The target was a cyclin from Giardia intestinalis. Its site was a largely helical surface with adjoining loops, mixing aromatic, aliphatic and charged side chains.

Target sequence: MAVDKNTLVAVHYILSDLLRIPINKKLFVRRIGQVAAAATCHENELILAIILLLRALQSNAHITEKNIYYQYFVAITLANSYLYDAQLSLSQWAQSCWVTVEPSKIFGAQLLFLSDVDWDLCVSEADYMEIALCIDLLCEVYA

Starting design, a 79-residue minibinder: MSIDVYRFAERRARGGSPAARYLLKLEDVFRGMSSKTRRALYDFDFDDESSSSSSSSSSSDDEAALERLLRELLREFER

Here is the predicted structure of the unmutated complex.
């Protein structure tokens, strides 16, 4: 089952709160929902990607309201690589994207993202569970 | 709940898993890039699709050069 809409709305709220960047809710849900459905993403990738994106921003990554969707997409691709032995290819990620993009362009974006987080993708269980709980609580409110 | 997956991912990143080896390969690619190439990568707008504009022809040349370099680096990475 693909990630449902209420989960995407919860993720939007949490990202908006943590990053202090205006994020259009309808556009976020549509774009990230498309990626998640096409790539068969789970909540796990979405949560890890939130933490990575926040770490990148705290390390002065260039994240703006224009590029936030693409940066979060890149974070999701990296999260997938960490969670599973069988990774999607860059061509498969390119096919999931809401814009036409070359796999090599995603590769370059991954390199930039990794340099911004100093090649450290370790995430504590406490940080992960905190966000997972927030998503659960928000989804109960939305129901 | 994703506790086991999260703990698994943390262990893979620290324990020399396939994912950790993948990241080391990516870091090698990045560190092997020239300072000029790294600066061009930082200046490149990965989320802007305005390439059909005629007013951006000189930035198109720089974009094309960077795109060729990224394709070459990806080819080396996948070898």
């Amino acid at each position: 089952m693909a990630v449902d809409k209420n989960t995407l709305v919860a993720v939007h709220y949490i990202l908006s709160d943590l990053l202090r960047i205006p994020i259009n809710k309808k556009l976020f849900v549509r774009r990230i929902g498309q990626v998640a459905a096409a790539a068969t993403c789970h909540e796990n990738e979405l949560i890890l990607a939130i933490i990575l994106l926040l770490r990148a921003l705290q390390s002065n990554a260039h994240i703006t309201e224009k590029n936030i969707y693409y940066q979060y997409f890149v974070a999701i691709t990296l999260a997938n690589s960490y969670l599973y032995d069988a990774q999607l290819s860059l061509s498969q990620w390119a096919q999931s994207c809401w814009v036409t993009v070359e796999p090599s362009k995603i590769f370059g974006a991954q390199l930039l993202f990794l340099s911004d987080v100093d090649w450290d993708l370790c995430v504590s269980e406490a940080d992960y569970m905190e966000i997972a709980l927030c998503i659960d609580l928000l989804c109960e409110v939305y129901a | 709940m994703s506790i086991d997956v999260y703990r698994f991912a943390e262990r893979r990143a620290r324990g020399g898993s396939p994912a950790a080896r993948y990241l080391l390969k990516l870091e090698d690619v990045f560190r092997g890039m020239s300072s000029k190439t790294r600066r061009a990568l930082y200046d490149f707008d990965f989320d802007d699709e305005s390439s059909s504009s005629s007013s951006s022809s000189s930035s198109s040349d720089d974009e094309a050069a960077l795109e060729r370099l990224l394709r070459e680096l990806l080819r080396e990475f996948e070898r």

All structures were computed, as was every verdict on whether binding rose, fell or held; nothing was measured. Each variant was built from, and compared with, the best design so far, called the incumbent. Residues belong to the binder unless marked as the target's.

## Variant 1: L23I

Looked at L23I, in helix 2. Predicted call: enhanced binding. Leucine had touched target Y82, L114 and L121, while isoleucine kept only the leucines, so the contacts did not explain the gain. L23I was carried forward.

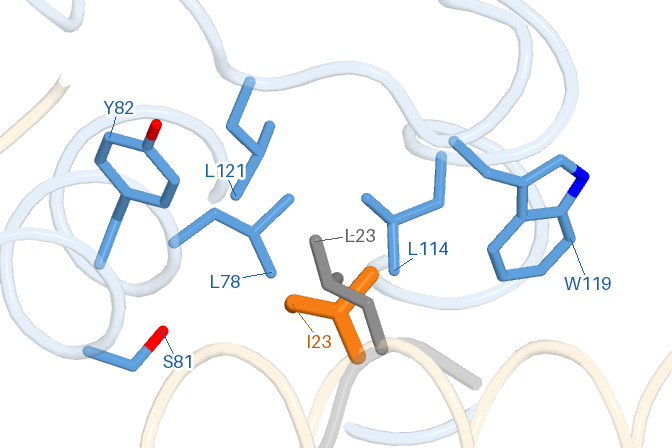
L23I near target Y82, L114 and L121, with the old side chain gray, the new one orange and target residues blue. Dashes in these pictures mark polar contacts in a single prediction; the text counts only contacts that most of the models share.

## Variant 2: E27R

The thing to know about E27R is that it left the predicted interaction about the same. Both side chains reached from helix 2 to target W119, suggesting that the sign of the charge mattered little beside this ring. The incumbent stood.

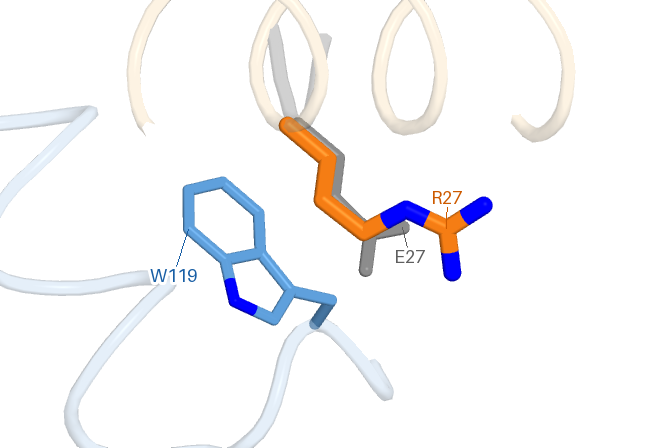
E27R beside target W119.

## Variant 3: F46M

Here F46M, in helix 3, was examined. Predicted binding was diminished. Phenylalanine had spanned target Y70, K105, G108, A109 and L112; methionine retained only Y70 and A109 of these. A narrow, flexible chain probably covered this surface less well than a ring. F46 stayed.

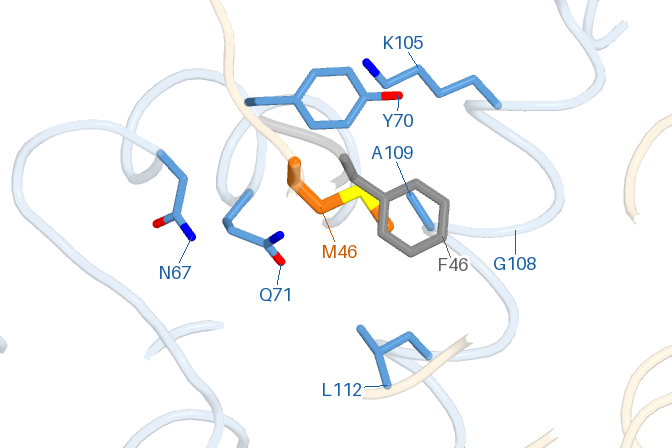
F46M among target Y70, K105, G108, A109 and L112.

## Variant 4: R12A, V29I, L41A

Per the model, binding after R12A, V29I and L41A moved sharply downward, and the binder could not be placed reliably. Previously, R12 in helix 1 had formed a salt bridge with target D85, V29 in helix 2 had met target F107 and L111, and L41 in helix 3 had covered target G108. No change could be blamed individually, and none was kept.

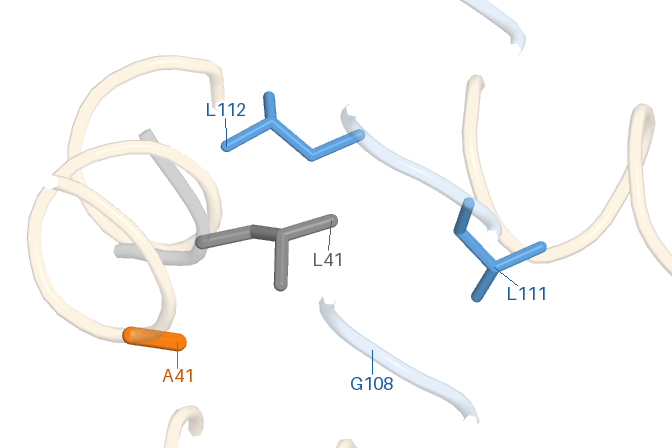
L41A near target G108, L111 and L112, with the variant laid onto the earlier pose.

## Variant 5: Y42F

Looked at Y42F, in helix 3. Predicted call: essentially unchanged binding. Either ring rested on target L112, so the hydroxyl appeared dispensable in this pose. The incumbent kept Y42.

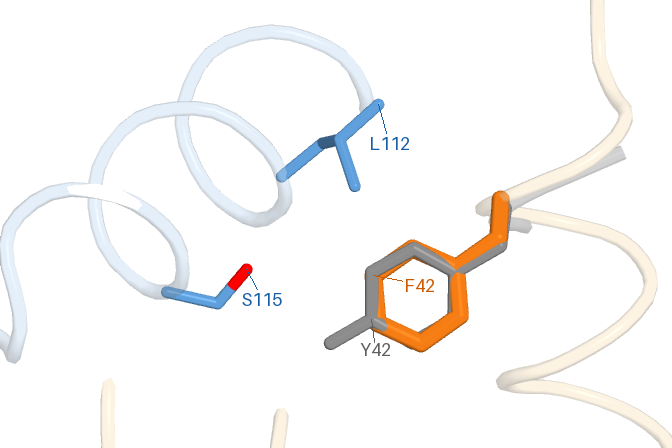
Y42F beside target L112 and S115.

## Variant 6: A13I, Y22V, F46W

Together, A13I, Y22V and F46W greatly weakened the modelled interaction, leaving no trustworthy pose. A13 in helix 1 had lacked a stable partner, but Y22 in helix 2 had touched target S81 and Q87 and hydrogen-bonded to target Q110. Valine could not supply that bond, and tryptophan may have crowded the space around position 46, though neither effect was isolated. The variant was dropped.

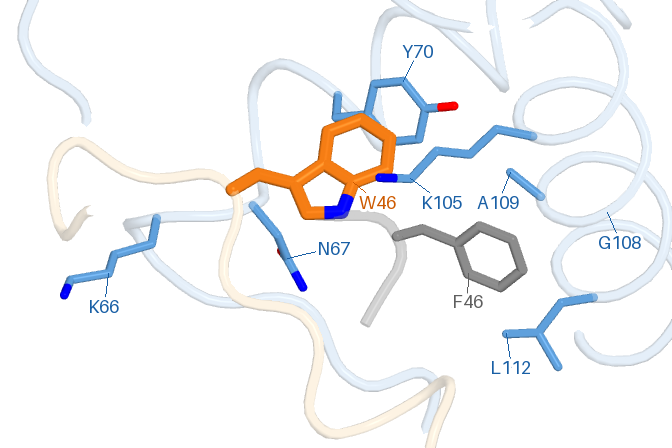
F46W near target Y70, K105, A109 and L112, with the variant laid onto the earlier pose.

## Variant 7: E10I, E27L, E49W

Here E10I, E27L and E49W were examined. Predicted binding was enhanced, and the pose shifted. Loop residue E49 had only grazed target K66, whereas tryptophan lay against target Y70, F73, V74, V101, K105, I106 and A109. L27 offered target W119 a nonpolar partner, while position 10 in helix 1 still made no steady contact. Hydrophobic burial plausibly helped, but the credit could not be divided. All three changes were kept.

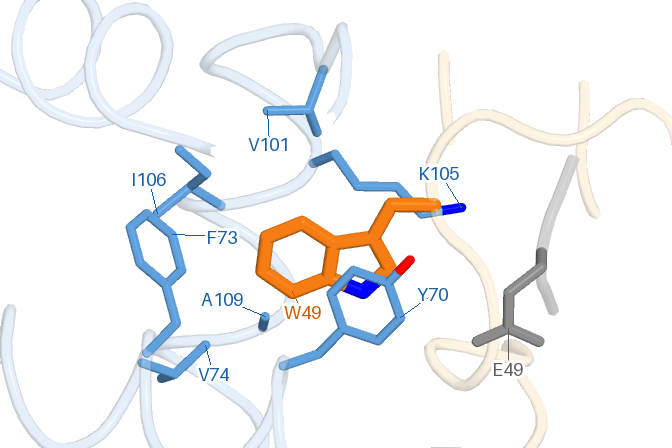
E49W among target Y70, F73, V74 and I106, with the old binder laid onto the new pose.

## Variant 8: L70G

Per the model, binding after L70G fell steeply. Leucine in helix 4 had covered target G108; glycine merely brushed target F107. The pose moved, and Y42 lost a hydrogen bond to target S115. Glycine facing glycine probably left a gap, and may also have loosened the helix. L70 stayed.

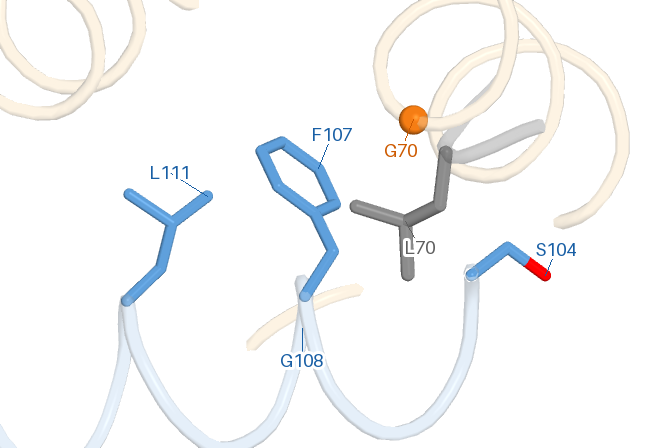
L70G near target S104, F107, G108 and L111.

## Variant 9: A9L, R71S

Looked at A9L with R71S. Predicted call: enhanced binding. In helix 4, serine gave up arginine's salt bridge with target E102 and hydrogen-bonded to target S104. In helix 1, L9 just reached target W119, and nearby M1 and V5 gained contacts along target D118 to D120. Either region could have supplied the gain. This became the incumbent.

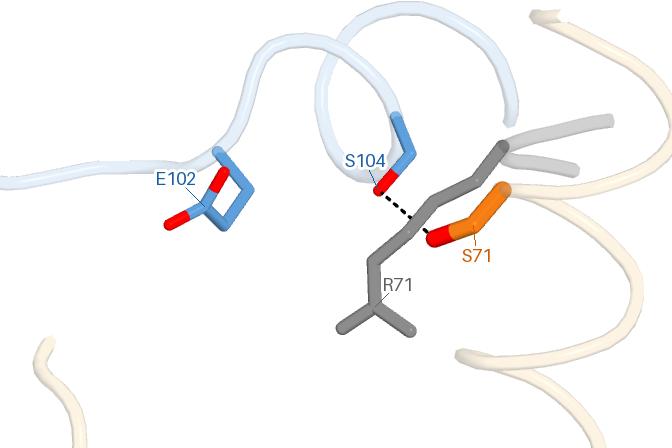
R71S beside target E102 and S104.

## Variant 10: L27A, F46Y, D47W

The thing to know about L27A, F46Y and D47W is that together they weakened the predicted interaction. Yet loop residue W47 spread over target Y70, V74, F113 and their neighbors, and A27 still touched target W119. Y46 hydrogen-bonded to the backbone of target S104 and K105 but lost target L112. Burying a hydroxyl or shrinking residue 27 may have outweighed the added packing. None was kept.

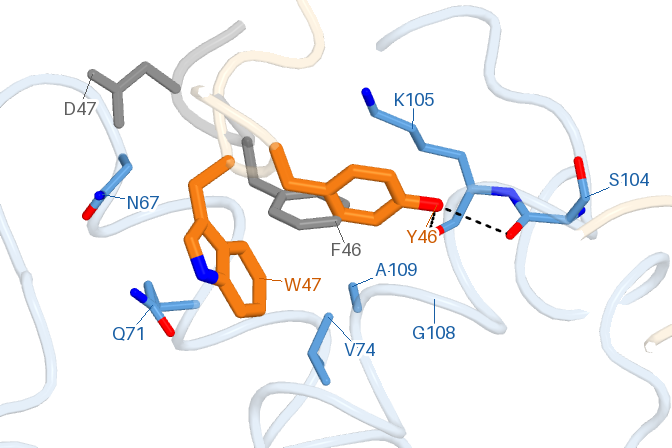
D47W and F46Y near target N67, V74, S104 and K105.

## Variant 11: F8R, F44Y, W49E

Here F8R, F44Y and W49E were examined. Computed binding was enhanced. In helix 1, R8 replaced packing against target Y82 and C122 with a salt bridge to target D120. Y44 in helix 3 only skimmed target K105, and restoring E49 surrendered the tryptophan's whole patch, while F46 regained target Y70. The new charge pair may have compensated, and W49 was evidently not essential. All three were carried forward.

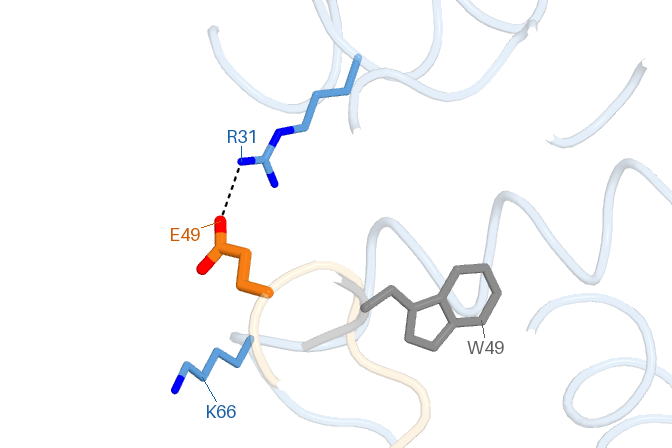
W49E with target R31 and K66, the old binder laid onto the new pose.

## Variant 12: L41V, F46M, D47G

Per the model, binding after L41V, F46M and D47G moved far downward. V41 lost target L111, M46 traded the ring's broad footprint for a glancing contact with target N67, and G47 gave up contacts with target N67 and K105. F46M was a likely contributor, having already hurt alone. The incumbent stood.

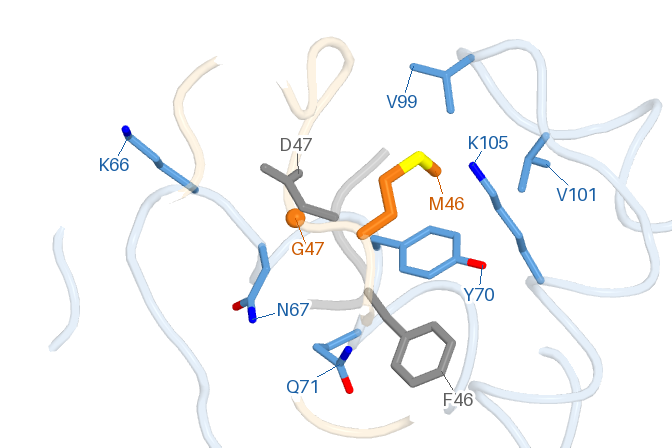
F46M and D47G near target N67, Y70 and K105.

## Variant 13: L27R

Looked at L27R. Predicted call: reduced binding. Arginine still lay against target W119, but neighboring L26 lost its contact with that ring. Since arginine had earlier only matched glutamate, this position seemed to prefer leucine's nonpolar surface to either charge. L27 stayed.

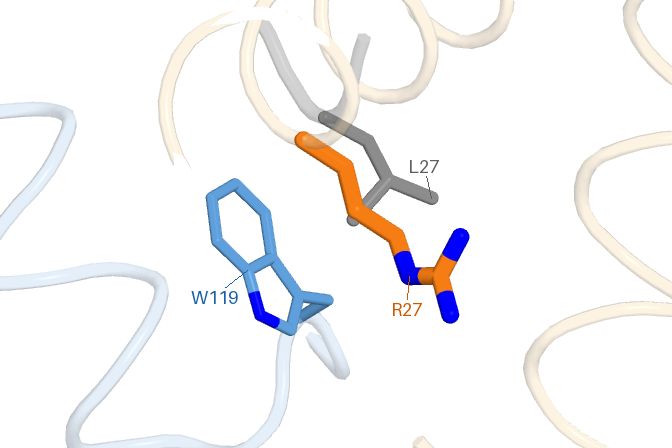
L27R beside target W119.

## Variant 14: R12A, L41V, D45V

As a set, R12A, L41V and D45V strengthened the predicted interaction. In helix 3, V45 exchanged aspartate's hydrogen bond to target N67 for packing against target K105, G108 and A109, partly taking over from F46. Y42 gained hydrogen bonds to target D116 and the backbone of target H62. A12 released target Y82, and V41 kept only target L112. D45V looked the likeliest source of the gain but was not tested alone. All three entered the incumbent.

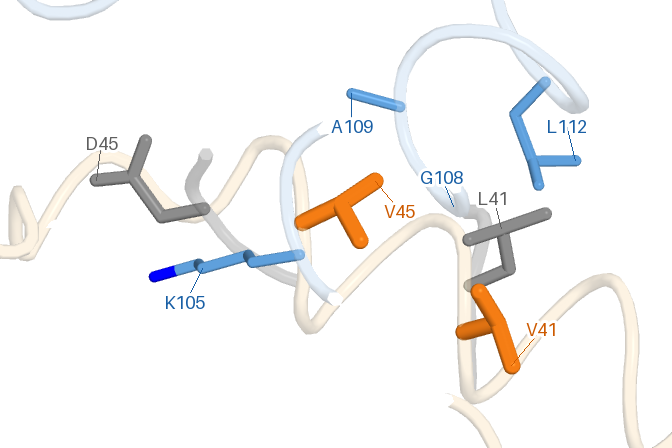
D45V and L41V near target K105, G108, A109 and L112, with the old binder laid onto the new pose.

## Variant 15: A20Q, L27R

Here A20Q and L27R were examined. Predicted binding was diminished. Q20 in helix 2 added only a faint contact with target Y82. R27 remained on target W119, but M1 and V5 came away from it, again suggesting that arginine disturbed packing around this ring. Neither change was kept.

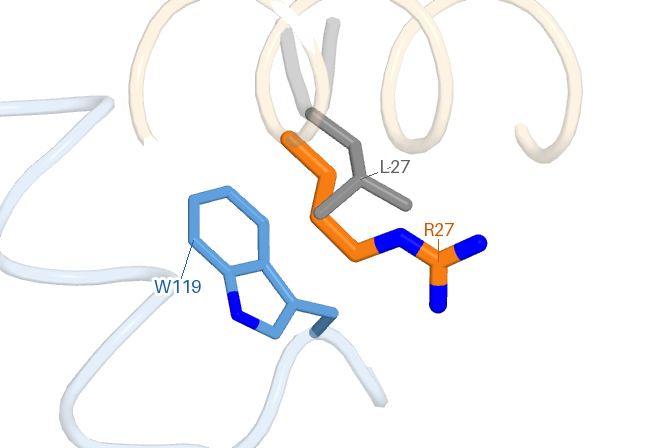
L27R next to target W119.

## Variant 16: A20Q, A40I, F46M

Per the model, binding after A20Q, A40I and F46M dropped sharply. Q20 grazed target Y82, and position 40 in helix 3 still had no steady partner. M46 lost phenylalanine's hold on target Y70, A109 and L112, and Y42 lost its hydrogen bonds to target H62 and D116. The missing ring was again the main suspect. The variant was dropped.

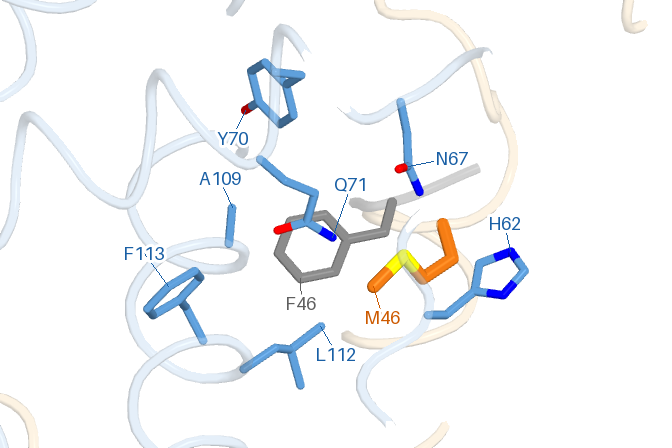
F46M among target N67, Y70, Q71, A109 and L112.

## Variant 17: Y22R, S55R

Looked at Y22R with S55R. Predicted call: greatly reduced binding, with no dependable placement of the binder. Y22 had both packed against and hydrogen-bonded to target Q110, whereas loop residue S55 had made no lasting contact, so losing the tyrosine seemed the likelier cause. The incumbent stood.

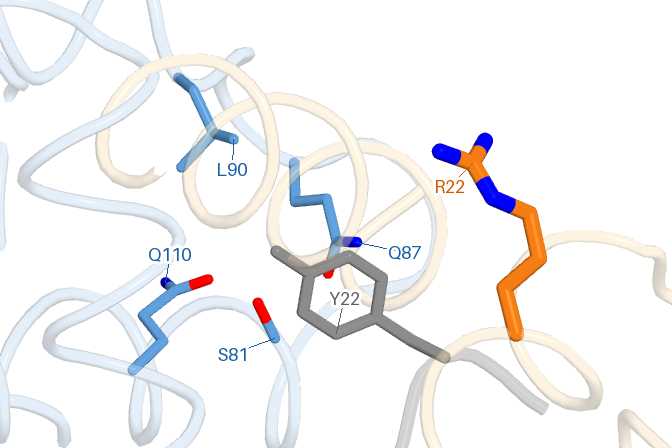
Y22R near target S81, Q87, L90 and Q110, with the variant laid onto the earlier pose.

## Variant 18: Y22R, L27R

The thing to know about Y22R with L27R is that the pair greatly weakened the modelled interaction. R22 left target Q110 and scarcely reached target Q87, while R27 stayed on target W119. The loss exceeded that seen earlier with L27R alone, suggesting that flexible, charged arginine could not replace tyrosine's ring and hydroxyl. Neither change was kept.

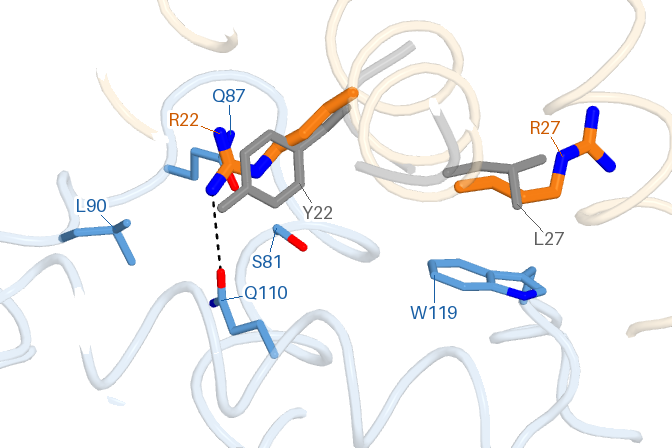
Y22R and L27R near target Q87, Q110 and W119.

## The final design

Variant 14 was the best overall, with a confidently modelled interface and far better predicted binding than the start. It carried F8R, A9L, E10I, R12A, L23I, E27L, L41V, F44Y, D45V and R71S.

Final sequence: MSIDVYRRLIRAARGGSPAARYILKLLDVFRGMSSKTRRAVYDYVFDDESSSSSSSSSSSDDEAALERLLSELLREFER

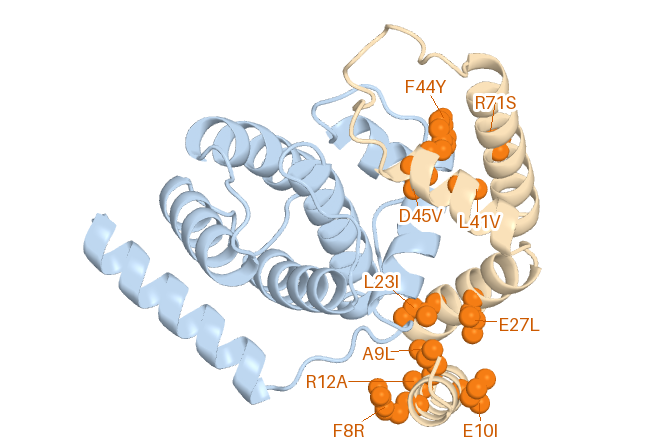
The final complex, with the target pale blue, the binder pale orange and side chains that differ from the start as orange spheres.

## What the target wanted

The predictions favored nonpolar cover along the target helix bearing F107, G108, A109, L111 and L112. L26, V29, V41, V45, F46, L70, L74 and F77 supplied it, though L26, L74 and F77 were never varied. Single changes supported phenylalanine over methionine at 46, leucine over glycine at 70, and isoleucine over leucine at 23, beside target L121. Next to target W119, where F30 also sat, leucine was preferred to arginine at 27.

Among polar contacts, the predictions favored keeping tyrosine at 22 for target Q110. Improved variants also paired R8 with target D120 and Y42 with target H62 and D116, although all this evidence came from combined changes.

The changes to avoid were methionine at 46, glycine at 70, arginine in place of L27 and probably any loss of the ring at 22. Larger rings at 46 appeared only in losing combinations. Extra contact was an unreliable guide to predicted binding: a loop tryptophan packed widely at 47 in a variant that lost, and the one at 49 was removed in a variant that won.